A helical minibinder against a desulfoferrodoxin domain

The surface this binder covers is a patchwork of loops, short helical stretches and a bit of strand, where nonpolar and aromatic side chains lie among charged ones. It belongs to the desulfoferrodoxin ferrous iron-binding domain-containing protein of Methermicoccus shengliensis. All structures and binding effects described here come from a predictive model, and none from an experiment.

Target sequence: MVDAVLKKVNRPTGELNDFQKKHIPVIDAPERVRADEAFEVSVTVGEWVKHPNELGHFIEWIELYCGDVLLTRADLGPVLADPKVVFRIRLDESGTLRAVAKCNLHGVWESTKEIAVE

Starting binder, 94 residues: GRLKRFLDEIFDELEAFLEEAIREKEAGLPINRREMVRLMNNLMDRLGKYRDFEAVKDLEKYLNELDDDIGRMSARELREMLRRARRLRRKARR

Predicted structure:
Amino acid sequence: MVDAVLKKVNRPTGELNDFQKKHIPVIDAPERVRADEAFEVSVTVGEWVKHPNELGHFIEWIELYCGDVLLTRADLGPVLADPKVVFRIRLDESGTLRAVAKCNLHGVWESTKEIAVE
Amino acid sequence: GRLKRFLDEIFDELEAFLEEAIREKEAGLPINRREMVRLMNNLMDRLGKYRDFEAVKDLEKYLNELDDDIGRMSARELREMLRRARRLRRKARR
């Protein structure tokens, strides 16, 4: 039997507990960017409440999307790679950045941030 | 009432898990990681309904600490966690 947390992408809202806070990816990006000009987006898991980073309990990967389009992905080794990644991307229209991260024990977690393209 | 019965069920599951984990550690066996994950995922989903209660907040914090550290806990440390769980249970019954 597979737990519900493992069967879905977790998108908790409202007041979060520590378990949710340590898993929710945090997007740091400009609110506004120029079309076709490169900019940086950082995604951190464990920003608010630290996530373990051990051989048996760690963040496996972080993906960044705009809408449904996968832009980039980082695969993380346990222990030696902390779950903070800086991506350099370009956009040509406004949209919703979606950061998606996987904990090897507690499933897949997502957050979003709106970004305006001028 | 409903909260008390709910919390009793949760503590029953938690204490049973910890008692078995202690036996496994003393026998040189690994902790049942699947059971820990099941416990964590299940309980966090259910506790949200009662989040305003102090006993629930205390239990969430306890469970998160256990989840974070259990992979490196000794039998002695697990026994301390069991004692902490029992203290939380007694506090919740008041």

The binder meets the target with its second and third helices. At the start, the second helix lies against the target's Asp3, Val5, Phe19, Gly56, Leu105 and His106. The third reaches the target's Asn17, Asp18, Lys22, Pro52 and Glu54, and also His106. Every swap is made in the binder, and each mutant is compared with the baseline, the best design up to that point.

Mutant 1. Against the target, the M40V variant is predicted to perform better than the baseline. Met40, in the second helix, rests on the target's Phe19 and His106, whereas the shorter valine only grazes them. Elsewhere, the binder's Asn64 gains contact with Phe19, and its Arg33 loses a hydrogen bond to the backbone of the target's Gly56. A compact side chain may let the helices settle more comfortably around the target's rings. M40V enters the baseline.

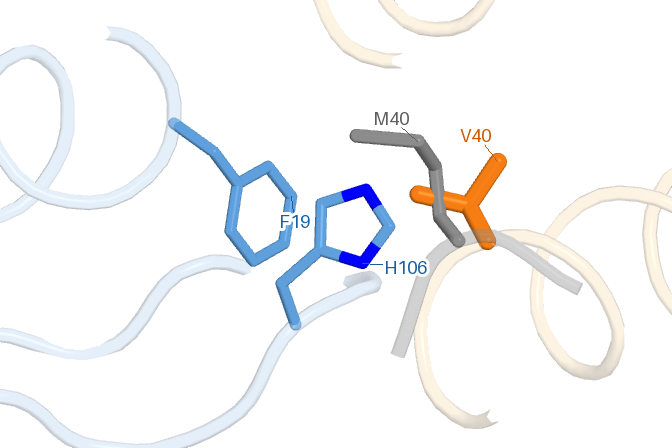
The M40V swap beside the target's Phe19 and His106, with the old side chain in gray, the new one in orange and target residues in blue. Dashes in these pictures mark polar contacts in a single prediction; the text goes by what most predictions agree on, which may be fewer bonds.

Mutant 2. With N64D, the computed affinity is far lower than the baseline's. Asn64, in the third helix, lies against the target's Asp18, Phe19 and Lys22 and hydrogen-bonds to the lysine. With aspartate, the model finds no reliable placement for the binder. The shape hardly changes, so the cost probably comes from replacing a neutral amide with a negative charge next to Asp18. The swap is dropped.

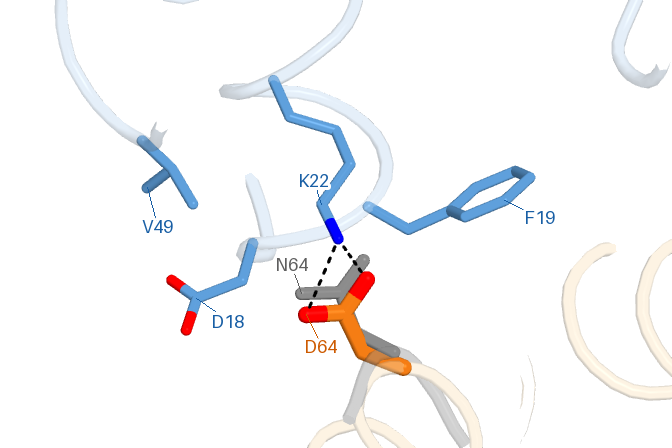
N64D with the target's Asp18, Phe19, Lys22 and Val49.

Mutant 3. Given R38K, the binder will likely bind the target no differently. Arg38, in the second helix, only brushes the target's Asp3, and lysine brushes Asp3 and Met1. Both side chains are long and positive, and neither seems to contribute much here. The baseline keeps arginine.

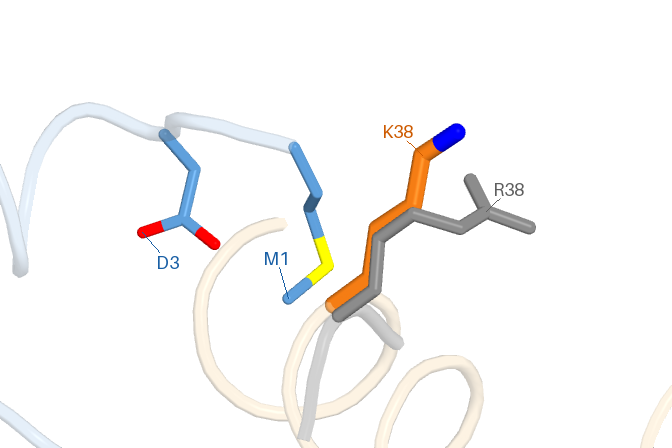
R38K with the target's Met1 and Asp3.

Mutant 4. In this binder, E60H sharply reduces predicted binding. Glu60, in the third helix, lies along the target's Asn17 and hydrogen-bonds to it, while the histidine mutant yields no trustworthy complex. A stiff ring may fit poorly where a slender, flexible polar chain lay. Glutamate stays.

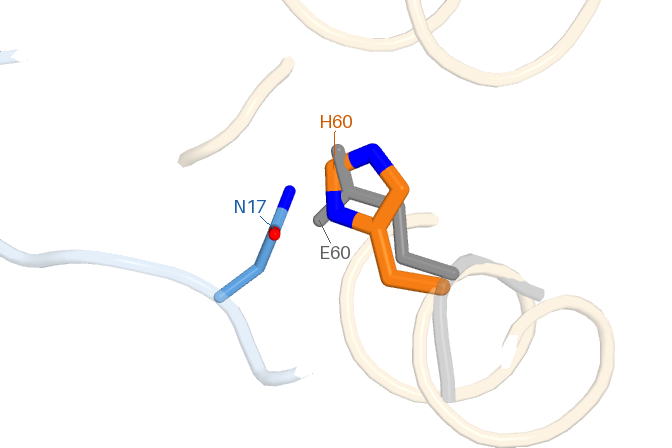
E60H with the target's Asn17.

Mutant 5. The modelled effect of D67Q on binding is strongly detrimental. Asp67, in the third helix, forms a salt bridge with the target's Lys22 and both touches and hydrogen-bonds to His106. With glutamine, the binder's position becomes uncertain. Glutamine is uncharged and longer, so it cannot keep the salt bridge and may overshoot the histidine. Aspartate is retained.

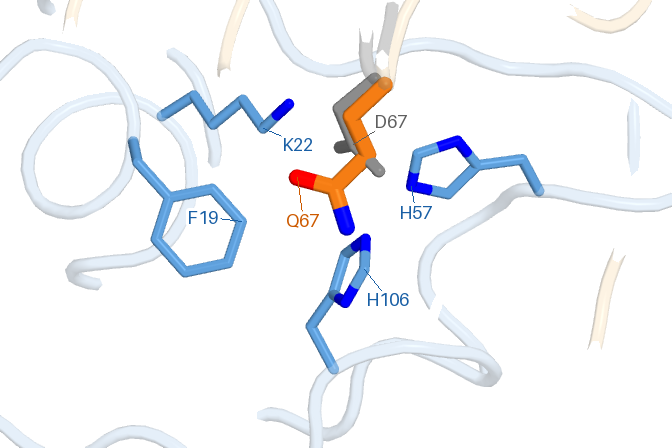
D67Q, laid onto the earlier design's pose, with the target's Phe19, Lys22, His57 and His106.

Mutant 6. After V40W, predicted binding deteriorates greatly. Val40 makes light contact with the target's Phe19 and His106, and with tryptophan no convincing complex emerges. Valine outranks methionine here and tryptophan falls far behind, which suggests that the space beside these rings is tight. Valine remains.

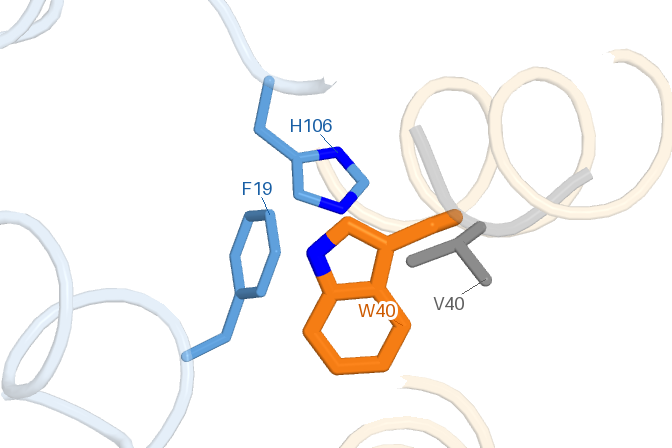
V40W with the target's Phe19 and His106.

Mutant 7. The N64I variant is expected to perform far worse than the baseline. The model cannot dock it with any assurance. Isoleucine cannot reproduce the hydrogen bond from Asn64 to the target's Lys22, and it brings a branched hydrocarbon close to the charged Asp18. Taken with the aspartate result, this points to a need for a side chain that is polar but neutral. The swap is discarded.

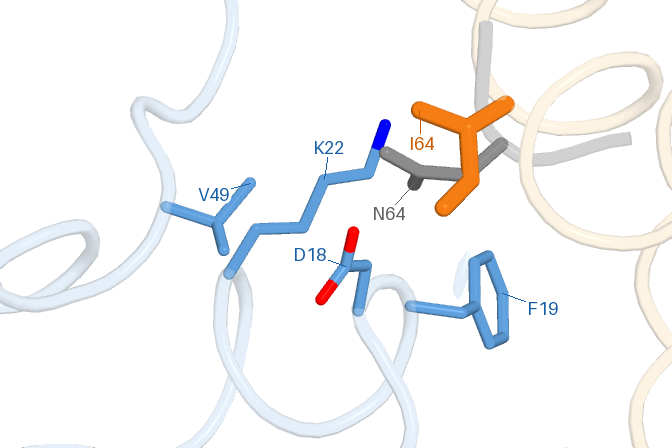
N64I with the target's Asp18, Phe19, Lys22 and Val49.

Mutant 8. With V37A, the modelled affinity is much higher than the baseline's. Valine and alanine at this second-helix position both sit against the target's Leu105, but the binder's Val40 now packs more fully on His106. Trimming the side chain plausibly lets the helix lie closer, and alanine also favors helix formation more than valine does. The contacts change little for so large a gain, so both reasons are tentative. V37A joins M40V in the baseline.

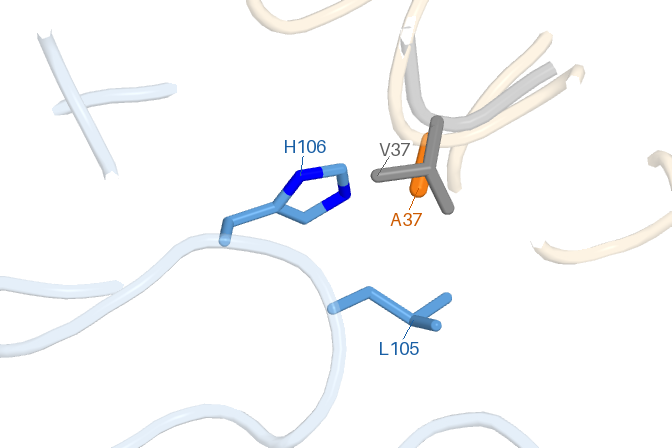
V37A with the target's Leu105 and His106.

Mutant 9. Given N41D and G48Q together, the binder will likely bind the target better. Both lie in the second helix. Asn41 touches the target's Asp3, Val5 and His106, and hydrogen-bonds to His106 and the backbone of Leu105. Aspartate keeps the contacts with Val5 and His106, including the bond to the histidine, and gives up the rest. Gly48 has no lasting contact, while glutamine just reaches the target's Asn17 and Gln20. The binder's Arg34 gains a hydrogen bond to the backbone of the target's Asn104, and its Arg51 loses one to Gln20. A carboxylate may be a better partner for the histidine, or replacing glycine may steady the helix, but neither swap is tested alone. Both are carried forward.

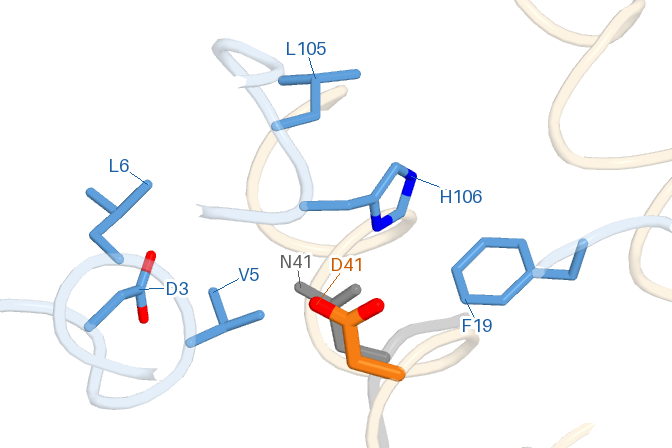
N41D with nearby target residues, including Asp3, Val5, Leu105 and His106.

Mutant 10. Together, E60Q and D68S do not appreciably alter predicted binding. Gln60 still lies on the target's Asn17 but lacks the hydrogen bond that glutamate makes. Farther along the third helix, Ser68 replaces the aspartate's salt bridge to the target's Lys22 with a hydrogen bond and stays against Pro52. In this pairing neither negative charge appears necessary, and the setback with histidine at position 60 looks more like poor fit than a lost bond. Neither swap is kept.

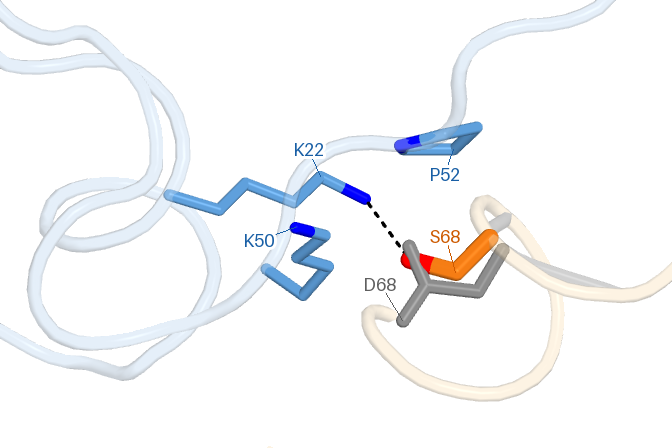
D68S with the target's Lys22, Lys50 and Pro52.

Mutant 11. The computed effect of N64S on binding is highly unfavorable. Serine still touches the target's Asp18 and Phe19, but it no longer packs against Lys22, and the hydrogen bond to that lysine now comes from the binder's backbone. Being polar and neutral is evidently not enough. The position seems to need the reach of asparagine's amide as well, which would account for aspartate, isoleucine and serine all falling short. Asn64 stays.

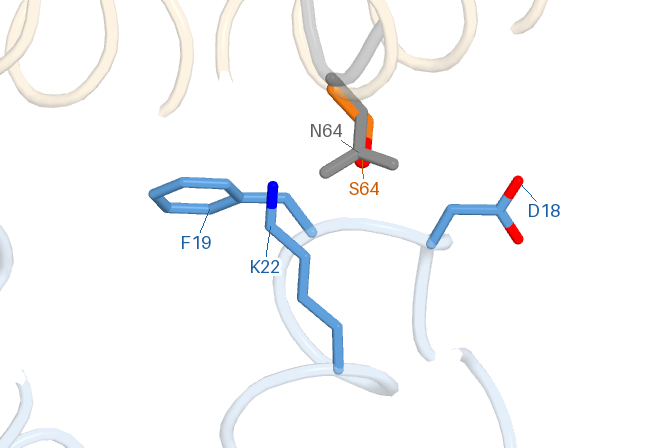
N64S with the target's Asp18, Phe19 and Lys22.

Mutant 12. After D68S alone, predicted binding remains comparable. Serine again trades the salt bridge with the target's Lys22 for a hydrogen bond and keeps the contact with Pro52. The charge at position 68 thus looks dispensable, perhaps because the binder's Asp67 already pairs with that lysine. The baseline is unchanged.

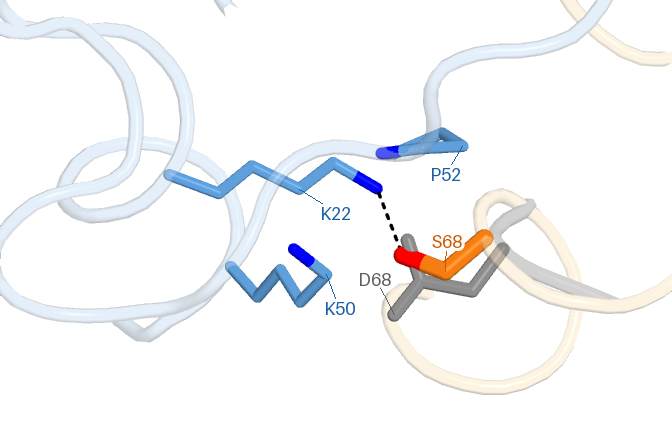
D68S with the target's Lys22, Lys50 and Pro52.

Mutant 13. The variant with R33L and E60Q is predicted to perform on par with the baseline. In the baseline, Arg33 of the second helix forms a salt bridge with the target's Glu54, whereas leucine leans on Gly56 and Leu105. Gln60 loses the hydrogen bond to the target's Asn17 and keeps only a faint touch. The backbone of the binder's Asp67 gains a hydrogen bond to the target's His57. The new contacts may offset the lost ones, though the swaps cannot be weighed separately. Neither is adopted.

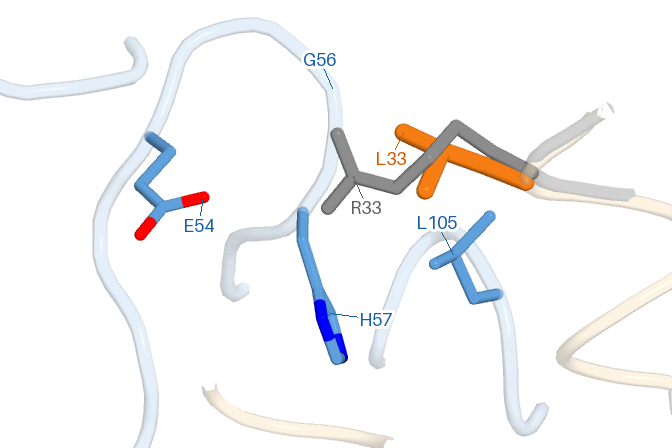
R33L with the target's Glu54, Gly56, His57 and Leu105.

Mutant 14. With G71S, the expected affinity is about the same as the baseline's. Gly71, in the third helix, has no persistent contact, and serine only skims the target's Glu54. The binder's Arg33 leaves Glu54 to hydrogen-bond with the target's His57 and lie against Leu105. This edge of the interface seems to accept several arrangements about equally. Glycine stays.

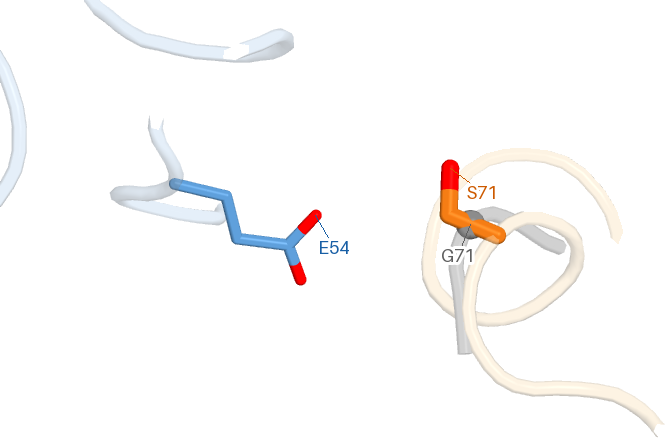
G71S with the target's Glu54.

Mutant 15. Given M44W and N64D, the binder will likely bind far worse. In the baseline, Met44 of the second helix rests on the target's Phe19, and Asn64 contacts Asp18, Phe19 and Lys22. The double mutant has no dependable bound structure. Tryptophan could crowd the phenylalanine, but N64D alone was just as disruptive on an earlier baseline, so M44W cannot be judged. Both swaps are dropped.

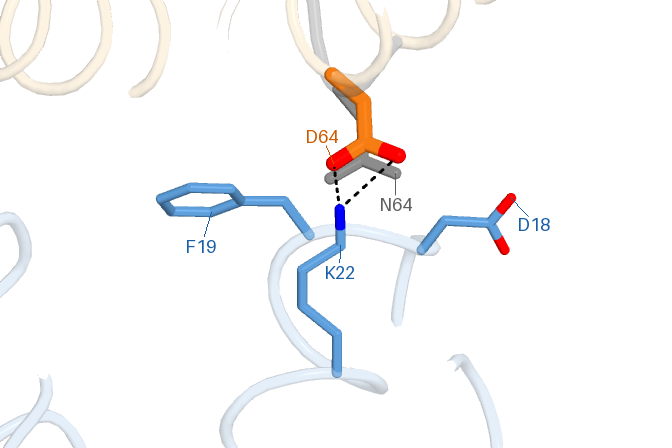
N64D with the target's Asp18, Phe19 and Lys22.

Mutant 16. Together, Q48M and E60R greatly reduce modelled binding. Gln48 lightly touches the target's Asn17 and Gln20, and Glu60 hydrogen-bonds to Asn17, while the mutant cannot be placed with confidence. A long, positive arginine may suit position 60 as poorly as histidine does, but the methionine could share the blame. Neither swap is kept.

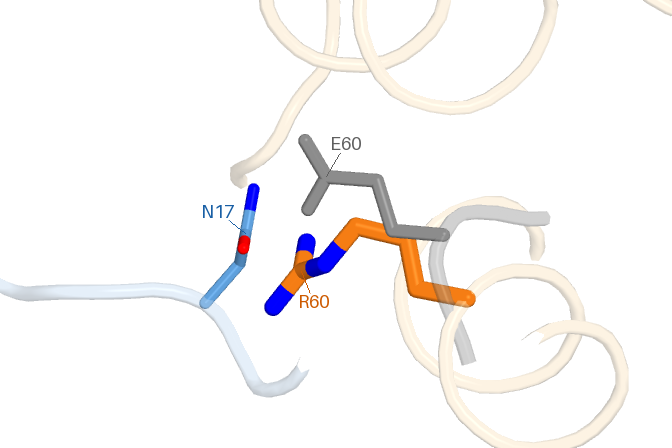
E60R with the target's Asn17.

The best design overall is mutant 9, which carries V37A, M40V, N41D and G48Q. Its complex is modelled with confidence, and its predicted binding is far better than that of the starting binder.

Final sequence: GRLKRFLDEIFDELEAFLEEAIREKEAGLPINRREMARLVDNLMDRLQKYRDFEAVKDLEKYLNELDDDIGRMSARELREMLRRARRLRRKARR

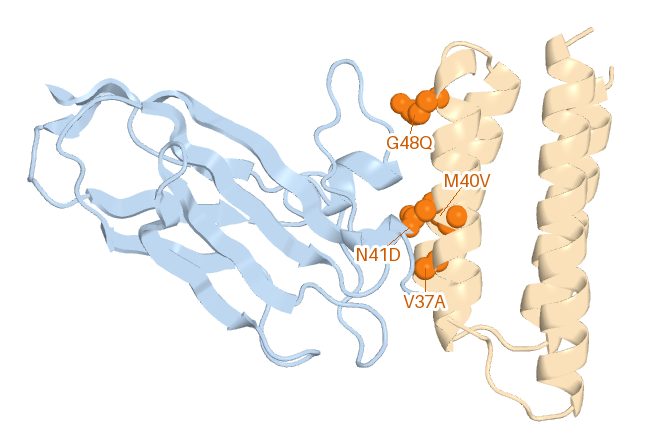
The whole final complex, with the target in pale blue, the binder in pale orange and the side chains that differ from the start as orange spheres.

The predictions favor a binder that fits closely around the target's Phe19, Lys22, Leu105 and His106. On the second helix they favor small nonpolar side chains, with alanine at position 37 against Leu105 and valine at 40 against Phe19 and His106. Met44 also covers Phe19, and Asp41 hydrogen-bonds to His106, although its benefit is seen only together with Gln48. On the third helix they favor asparagine at 64, whose neutral amide reaches Lys22, and aspartate at 67, which links Lys22 and His106. Position 60, facing the target's Asn17, suits a slender polar chain, either glutamate or, in the pairings tried, glutamine.

The binder's positions 33, 38, 68 and 71 appear more forgiving. Its Arg34, Asp45 and Arg72 add polar contacts with the target's Asn104 backbone, Lys8 and Glu54, respectively, but their worth is untested. The predictions argue against bulk at positions 37 and 40, against histidine and possibly arginine at 60, against glutamine at 67, and against every replacement tried for Asn64.